# A nanobody against prefoldin subunit 2

The binder covers a mostly helical surface of prefoldin subunit 2 from Ochrophyta, where two stretches far apart in sequence present a mix of hydrophobic and charged side chains. The binder is a 120-residue nanobody (VHH) with three binding loops, CDR1 to CDR3.

Target sequence: MTDSTSPPPSQQQVIQTFKQMENECRQFVTKISELEQERNEHDLVIKTLTPLPKERKAFRLVGGVLVERSVETVLPSVQENRENLVKVLTNLNDMLEKRSKETYEFKVKFNIKTEEEAKQEQKRMQEQGA

Starting design: QVQLQESGGGLVQPGGSLRLSCAASGSTSNIFRMGWYRQDPGKGRELVALIYTNGVIKYAGSVKGRFTISRDNAKNTVYLEMSSLKPEDTAVYYCNAKVRGPSFFFEDFWGQGTQVTVSS

Co-folded model of the target and the binder:
């Protein structure tokens, strides 16, 4: 039975959903960092090859085989791969921002306290009780 | 946390150029992205340009090709080079920093705004 009319989620279900949303944000952050490193490696290659003569010998991995090419051939390929990484990074950044906003709105909607916020609340109550 | 100081606004004729600067100070290590928004009275804030810490840049369609955003990481400063300015670019320009907070939440910090007026 699909329960589209189910009762409101319990506090335990709300917290579990919130932790899942946080984990999804962490996954985006991790993936973005991985691709940033890959983009930076491409940038280093581009920086190294750009001042070289176009006929200068360079090597390219093609299907796991190191193939002798020229700077003229390798540089555009590396630049294209870098551009593709930037496109993927742009999409991931958008997804992270959207999901982070949804996570924050969920937190506010259900009045969820972070561990740090709970510590501040406890401290405030101790000061009032004193 | 993060304080943003804008400068560079002013009055300019159509077709002119301006350079806005936004210096970030305070706890800047967690800045996820910075950018520029603009607002006319009676309207909501409109995105102009974003720059992420990973180097990704985004522009609003209305400014693409005319505006350039850049960042000096050493100075924690973001620039907006505006060229070919039009009367419709007249607005208060706000610098924004989105900072990664606890539990992967993001917080927005805003500057006070700088007026850009494009009129003949």
């Amino acid at each position: 039975m699909t329960d589209s009319t189910s009762p409101p989620p319990s506090q335990q279900q709300v917290i579990q959903t919130f932790k899942q949303m946080e984990n999804e944000c962490r996954q985006f952050v991790t993936k973005i960092s991985e691709l940033e490193q890959e983009r930076n490696e491409h940038d280093l290659v581009i920086k190294t090859l750009t001042p070289l003569p176009k006929e200068r010998k360079a090597f390219r991995l093609v299907g796991g085989v190191l193939v002798e090419r020229s700077v003229e051939t390798v540089l555009p390929s590396v630049q294209e791969n870098r551009e593709n990484l930037v496109k993927v990074l742009t999409n991931l950044n958008d997804m992270l921002e959207k999901r982070s906003k949804e996570t924050y709105e969920f937190k506010v909607k259900f009045n969820i306290k972070t561990e740090e916020e709970a510590k501040q609340e406890q401290k405030r109550m101790q000061e009032q009780g004193a | 946390q993060v304080q943003l100081q804008e400068s560079g606004g002013g009055l300019v004729q159509p077709g002119g150029s301006l350079r806005l600067s936004c210096a970030a100070s305070g706890s800047t290590s967690n800045i996820f992205r910075m950018g520029w928004y603009r607002q006319d009275p009676g309207k909501g804030r409109e995105l102009v340009a974003l720059i992420y810490t990973n180097g990704v840049i985004k522009y609003a369609g209305s400014v693409k090709g005319r505006f350039t955003i850049s960042r000096d990481n050493a100075k924690n400063t973001v620039y907006l080079e505006m060229s070919s300015l039009k009367p419709e670019d007249t607005a208060v320009y706000y610098c924004n920093a989105k900072v990664r907070g606890p539990s992967f939440f993001f917080e927005d910090f805003w500057g006070q705004g700088t007026q850009v007026t494009v009129s003949s």

All structures and binding outcomes here are computed predictions, with no experiments behind them. Residues are numbered sequentially along each chain, not by an antibody scheme. Each candidate is made from the running best, initially the starting design, and compared with it.

## Candidates

1. F105P replaces the binder's Phe105, a CDR3 residue that rests against target Phe18, Thr103, Tyr104 and Lys107. With F105P, the modelled complex seems more loosely bound. No reliable binding pose emerges. Proline probably covers less of this patch and may also distort the loop backbone. The starting design stays.

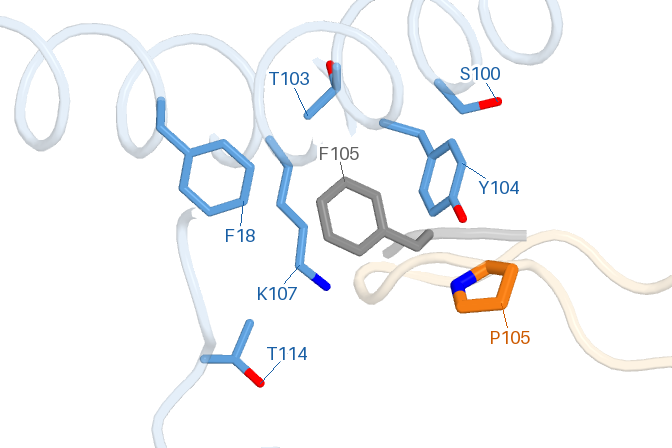
F105P, with the old side chain gray, the new one orange, and target residues including Phe18, Tyr104 and Lys107 blue. The close-ups each come from a single predicted structure, whose polar contacts are dashed; the text follows the consensus of the predictions, so the two can differ.

2. R33S changes Arg33 in CDR1, which forms a salt bridge with target Glu97. With the running best as the baseline, R33S lowers predicted affinity. The binder cannot be placed with confidence, plausibly because serine has neither the charge nor the reach to pair with the glutamate. Arg33 is retained.

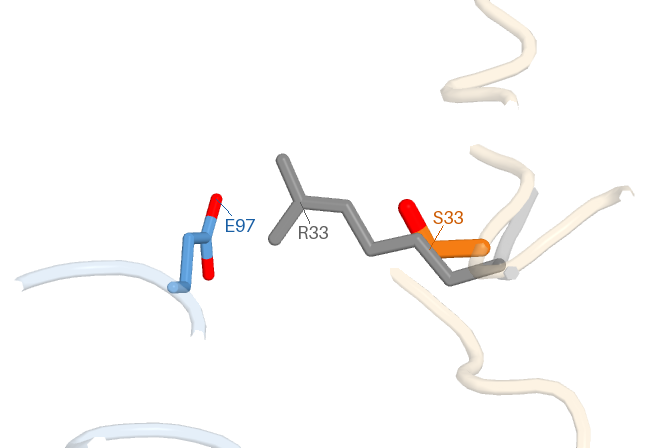
R33S beside target Glu97.

3. G55T adds a side chain at Gly55 in CDR2, which has no consistent contact with the target. In the prediction, G55T appears to be neutral. Thr55 grazes target Glu36 and Arg39, while binder Phe32 and Phe106 gain contact with target Glu97. Threonine seems to fit at this edge without adding much, and it is not carried forward.

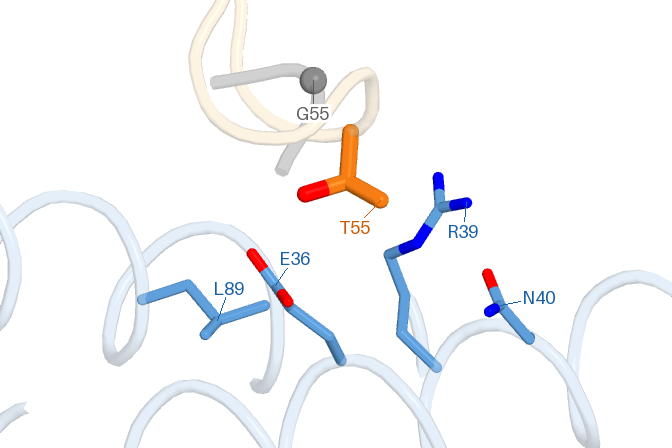
G55T with target Glu36, Arg39, Asn40 and Leu89.

4. R100S shortens Arg100 in CDR3, which only brushes target Val29. The replacement seems to help predicted binding greatly. The new serine makes no steady contact, though binder Phe32 and Phe106 now lie against target Glu97. Those same gains accompany the neutral G55T, so they hardly explain the result. Removing a bulky positive residue with no charged partner may let the loop settle better. This becomes the running best.

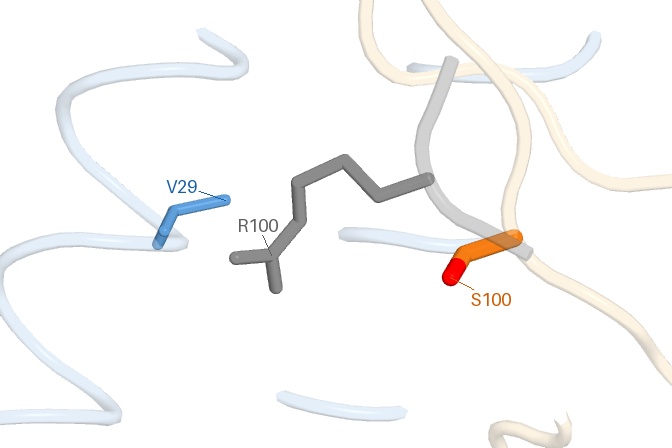
R100S beside target Val29.

5. S103Y puts an aromatic ring at Ser103 in CDR3, which lightly touches target Thr114. Predicted affinity for the target worsens. Tyr103 presses against Thr114, but binder Phe106 loses its contact with target Glu97. The larger side chain may gain its contact at the cost of shifting the loop. Ser103 stays.

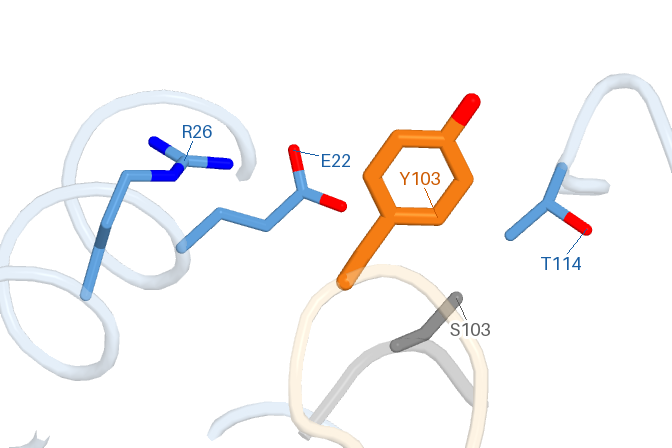
S103Y with target Glu22, Arg26 and Thr114.

6. Y52A removes the ring of Tyr52 in CDR2, which sits against target Asn93. The binder's predicted affinity falls sharply. No dependable pose remains, suggesting that a methyl group cannot supply the broad surface that tyrosine lays on the helix. The replacement is dropped.

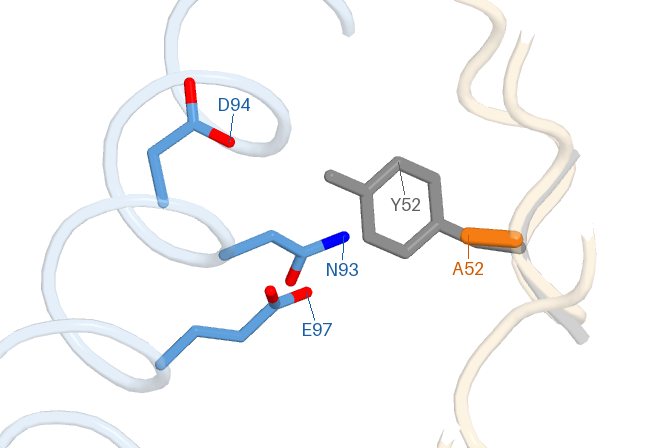
Y52A with target Asn93, Asp94 and Glu97.

7. F32S+K58H changes two loops. Phe32 in CDR1 contacts target Asn93, Leu96 and Glu97, and Lys58 in CDR2 forms a salt bridge with target Asp94. With both replacements, the modelled complex seems far more loosely bound, and its arrangement is uncertain. Serine presumably gives up hydrophobic packing, while the shorter, mostly neutral histidine is a poor partner for aspartate. Their effects cannot be separated, and neither is kept.

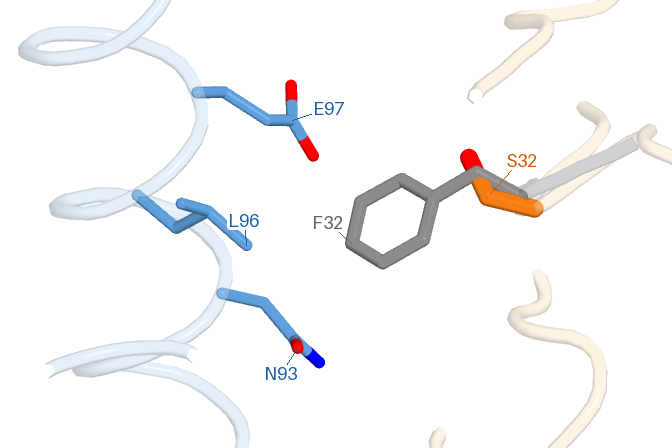
F32S, with the variant laid onto the earlier design's pose, near target Asn93, Leu96 and Glu97.

8. F105L returns to binder Phe105, which in the running best leans on target Tyr104. Against that baseline, F105L raises predicted affinity. Leu105 meets target Thr103, Tyr104 and Lys107. Binder Ser103 also gains contact with target Glu22, and binder Phe106 makes a backbone hydrogen bond to target Ser100. Leucine keeps the position hydrophobic and may let neighboring residues sit closer. The running best now carries R100S+F105L.

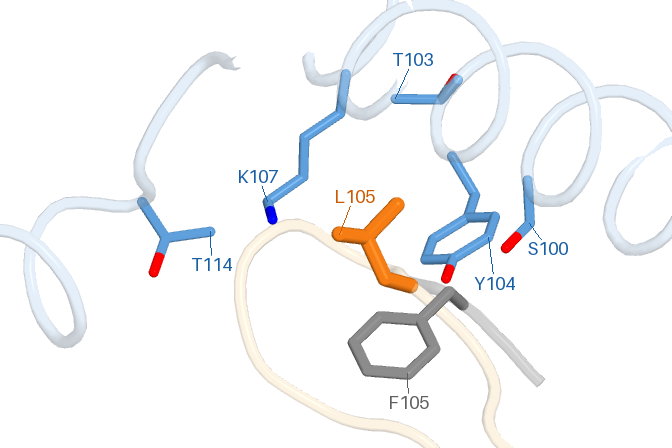
F105L with target residues including Thr103, Tyr104 and Lys107.

9. Y52N replaces binder Tyr52, which now both contacts target Asn93 and hydrogen-bonds to target Glu97. In the prediction, Y52N appears to compromise binding severely. The binder finds no convincing placement. Asparagine can form hydrogen bonds, but it probably lacks the reach and ring surface needed here, as alanine does. Tyr52 stays.

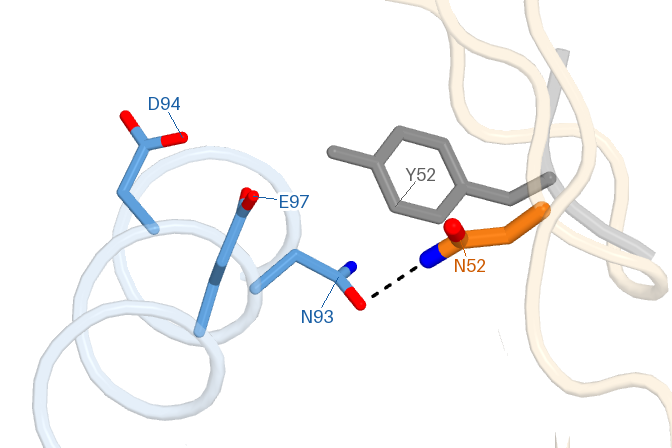
Y52N with target Asn93, Asp94 and Glu97.

10. R33Y exchanges binder Arg33, which lies along target Glu97 and pairs with its charge. The replacement seems to hurt predicted binding badly. As with serine at this position, there is no trustworthy pose, suggesting that bulk and a hydroxyl group cannot stand in for a positive charge. The running best is unchanged.

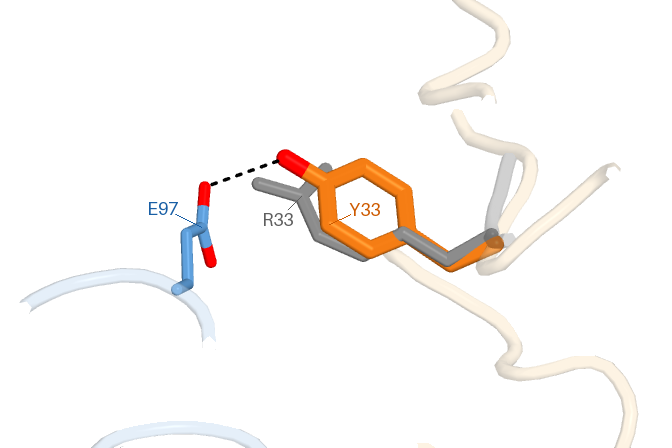
R33Y beside target Glu97.

11. R33N+G55D alters binder Arg33, the salt-bridge partner of target Glu97, and binder Gly55, which now just reaches target Arg39. Predicted affinity worsens greatly. Asn33 holds a hydrogen bond to Glu97 and binder Tyr52 gains packing there, but the salt bridge is gone and Asp55 finds no steady partner. The lost charge pair is a likely cause, given the other Arg33 replacements, although the aspartate may contribute. Both are dropped.

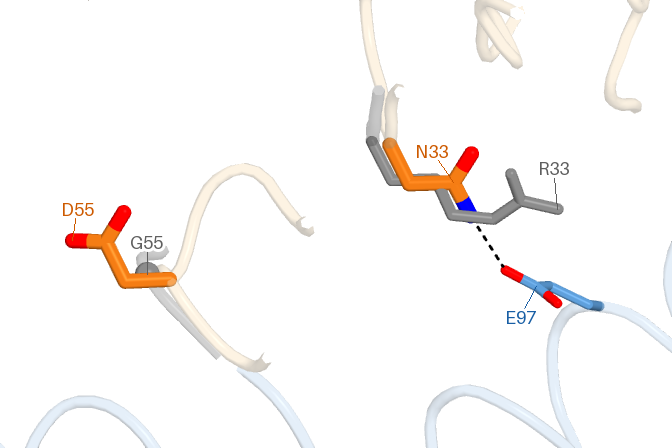
R33N+G55D with target Glu97.

12. G55Y+S103N enlarges two binder residues. Gly55 skims target Arg39, while Ser103 contacts target Phe18 and Glu22 and hydrogen-bonds to the latter. The binder's expected affinity falls steeply. Tyr55 makes no lasting contact, and Asn103 keeps the Glu22 interactions but loses Phe18. Either side chain may be too large for its place, but the contacts do not settle which. Neither is carried forward.

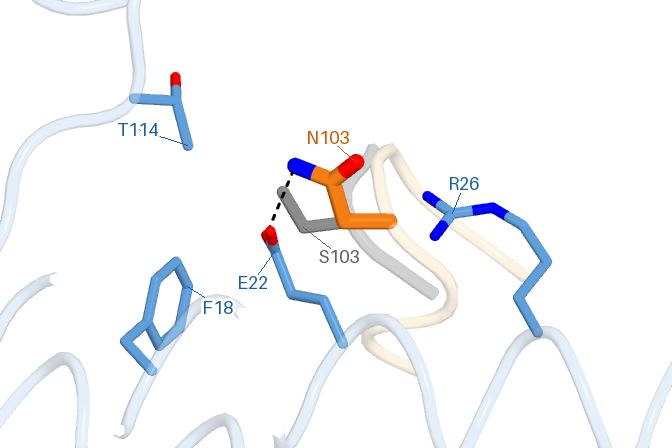
S103N with target Phe18, Glu22, Arg26 and Thr114.

13. S103T+L105D changes two CDR3 residues: Ser103, against target Phe18 and Glu22, and Leu105, against target Thr103, Tyr104 and Lys107. With this pair, the modelled complex seems much more loosely bound. No clear pose is found. Aspartate is probably costly where a hydrophobic side chain fits, even with Lys107 nearby, though threonine's branching could also matter. The running best stands.

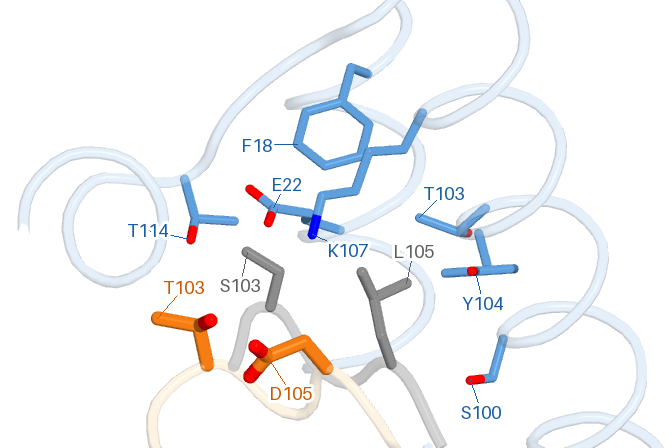
S103T+L105D with target residues including Phe18, Glu22, Tyr104 and Lys107.

14. G101L+L105F replaces Gly101 in CDR3, which has no steady target contact, and restores phenylalanine at binder Leu105, which touches target Thr103, Tyr104 and Lys107. Relative to the running best, the pair raises predicted affinity. Phe105 keeps those contacts and adds target Phe18. Binder Ser103 loses its packing against target Glu22, and binder Phe106 loses its backbone hydrogen bond to target Ser100. Only G101L separates this design from candidate 4, which is already surpassed, so Leu101 appears useful. It has no steady target contact and may act by shaping the loop. This becomes the running best.

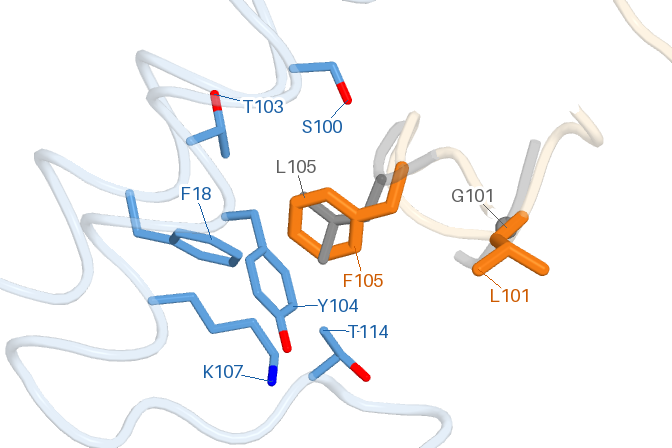
G101L+L105F with target residues including Phe18, Thr103, Tyr104 and Lys107.

15. Y52R+N54R places two arginines in CDR2. Binder Tyr52 rests on target Asn93, while binder Asn54 contacts and hydrogen-bonds to target Glu36 and makes a backbone hydrogen bond to target Arg39. In the prediction, the pair appears to compromise binding heavily, leaving no reliable pose. Despite the acidic residues nearby, long flexible side chains may fail to reproduce the original fit. Neither replacement is tested alone, and neither is kept.

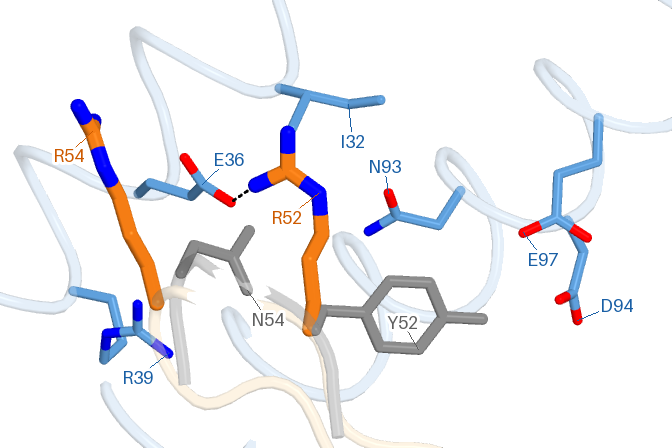
Y52R+N54R with target residues including Glu36, Arg39, Asn93 and Glu97.

## Final design

The overall best is candidate 14, which differs from the start by R100S+G101L, since position 105 is back to phenylalanine. Its predicted binding is far better than that of the starting design, and its interface is modelled with moderate confidence.

Final sequence: QVQLQESGGGLVQPGGSLRLSCAASGSTSNIFRMGWYRQDPGKGRELVALIYTNGVIKYAGSVKGRFTISRDNAKNTVYLEMSSLKPEDTAVYYCNAKVSLPSFFFEDFWGQGTQVTVSS

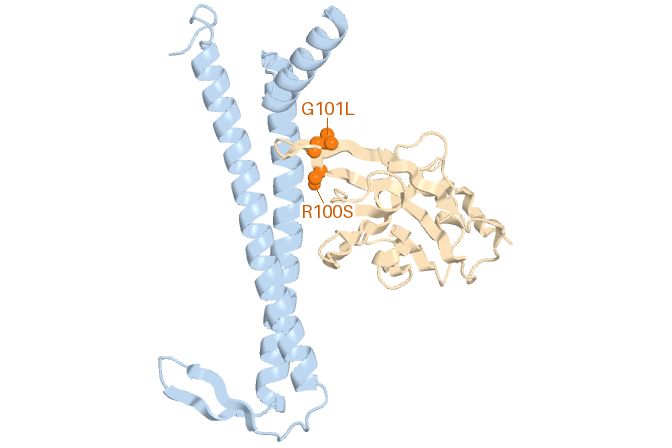
The whole final complex, with the target pale blue, the binder pale orange, and side chains that differ from the start as orange spheres.

## What this target wants

The predictions favor hydrophobic packing by CDR3. Binder Phe104 covers target Cys25, Arg26 and Val29, and binder Phe106 covers target Leu96, Glu97 and Ser100, though neither is varied here. Binder position 105 suits phenylalanine or leucine against the patch around target Tyr104. Within the same loop, serine is favored over arginine at 100, leucine over glycine at 101, and a small serine at 103.

In CDR1 and CDR2, the predictions favor a positive Arg33 opposite target Glu97 and an aromatic Tyr52 against target Asn93. Binder Phe32 on target Leu96, binder Asn54 bonded to target Glu36, and binder Lys58 paired with target Asp94 also look worth keeping, although each is changed only in combination.

The changes to avoid in the binder are removing the charge at 33, removing the ring at 52, and placing proline at 105 or tyrosine at 103. Aspartate at 105, and aspartate or tyrosine at 55, are suspect on the weaker evidence of paired replacements.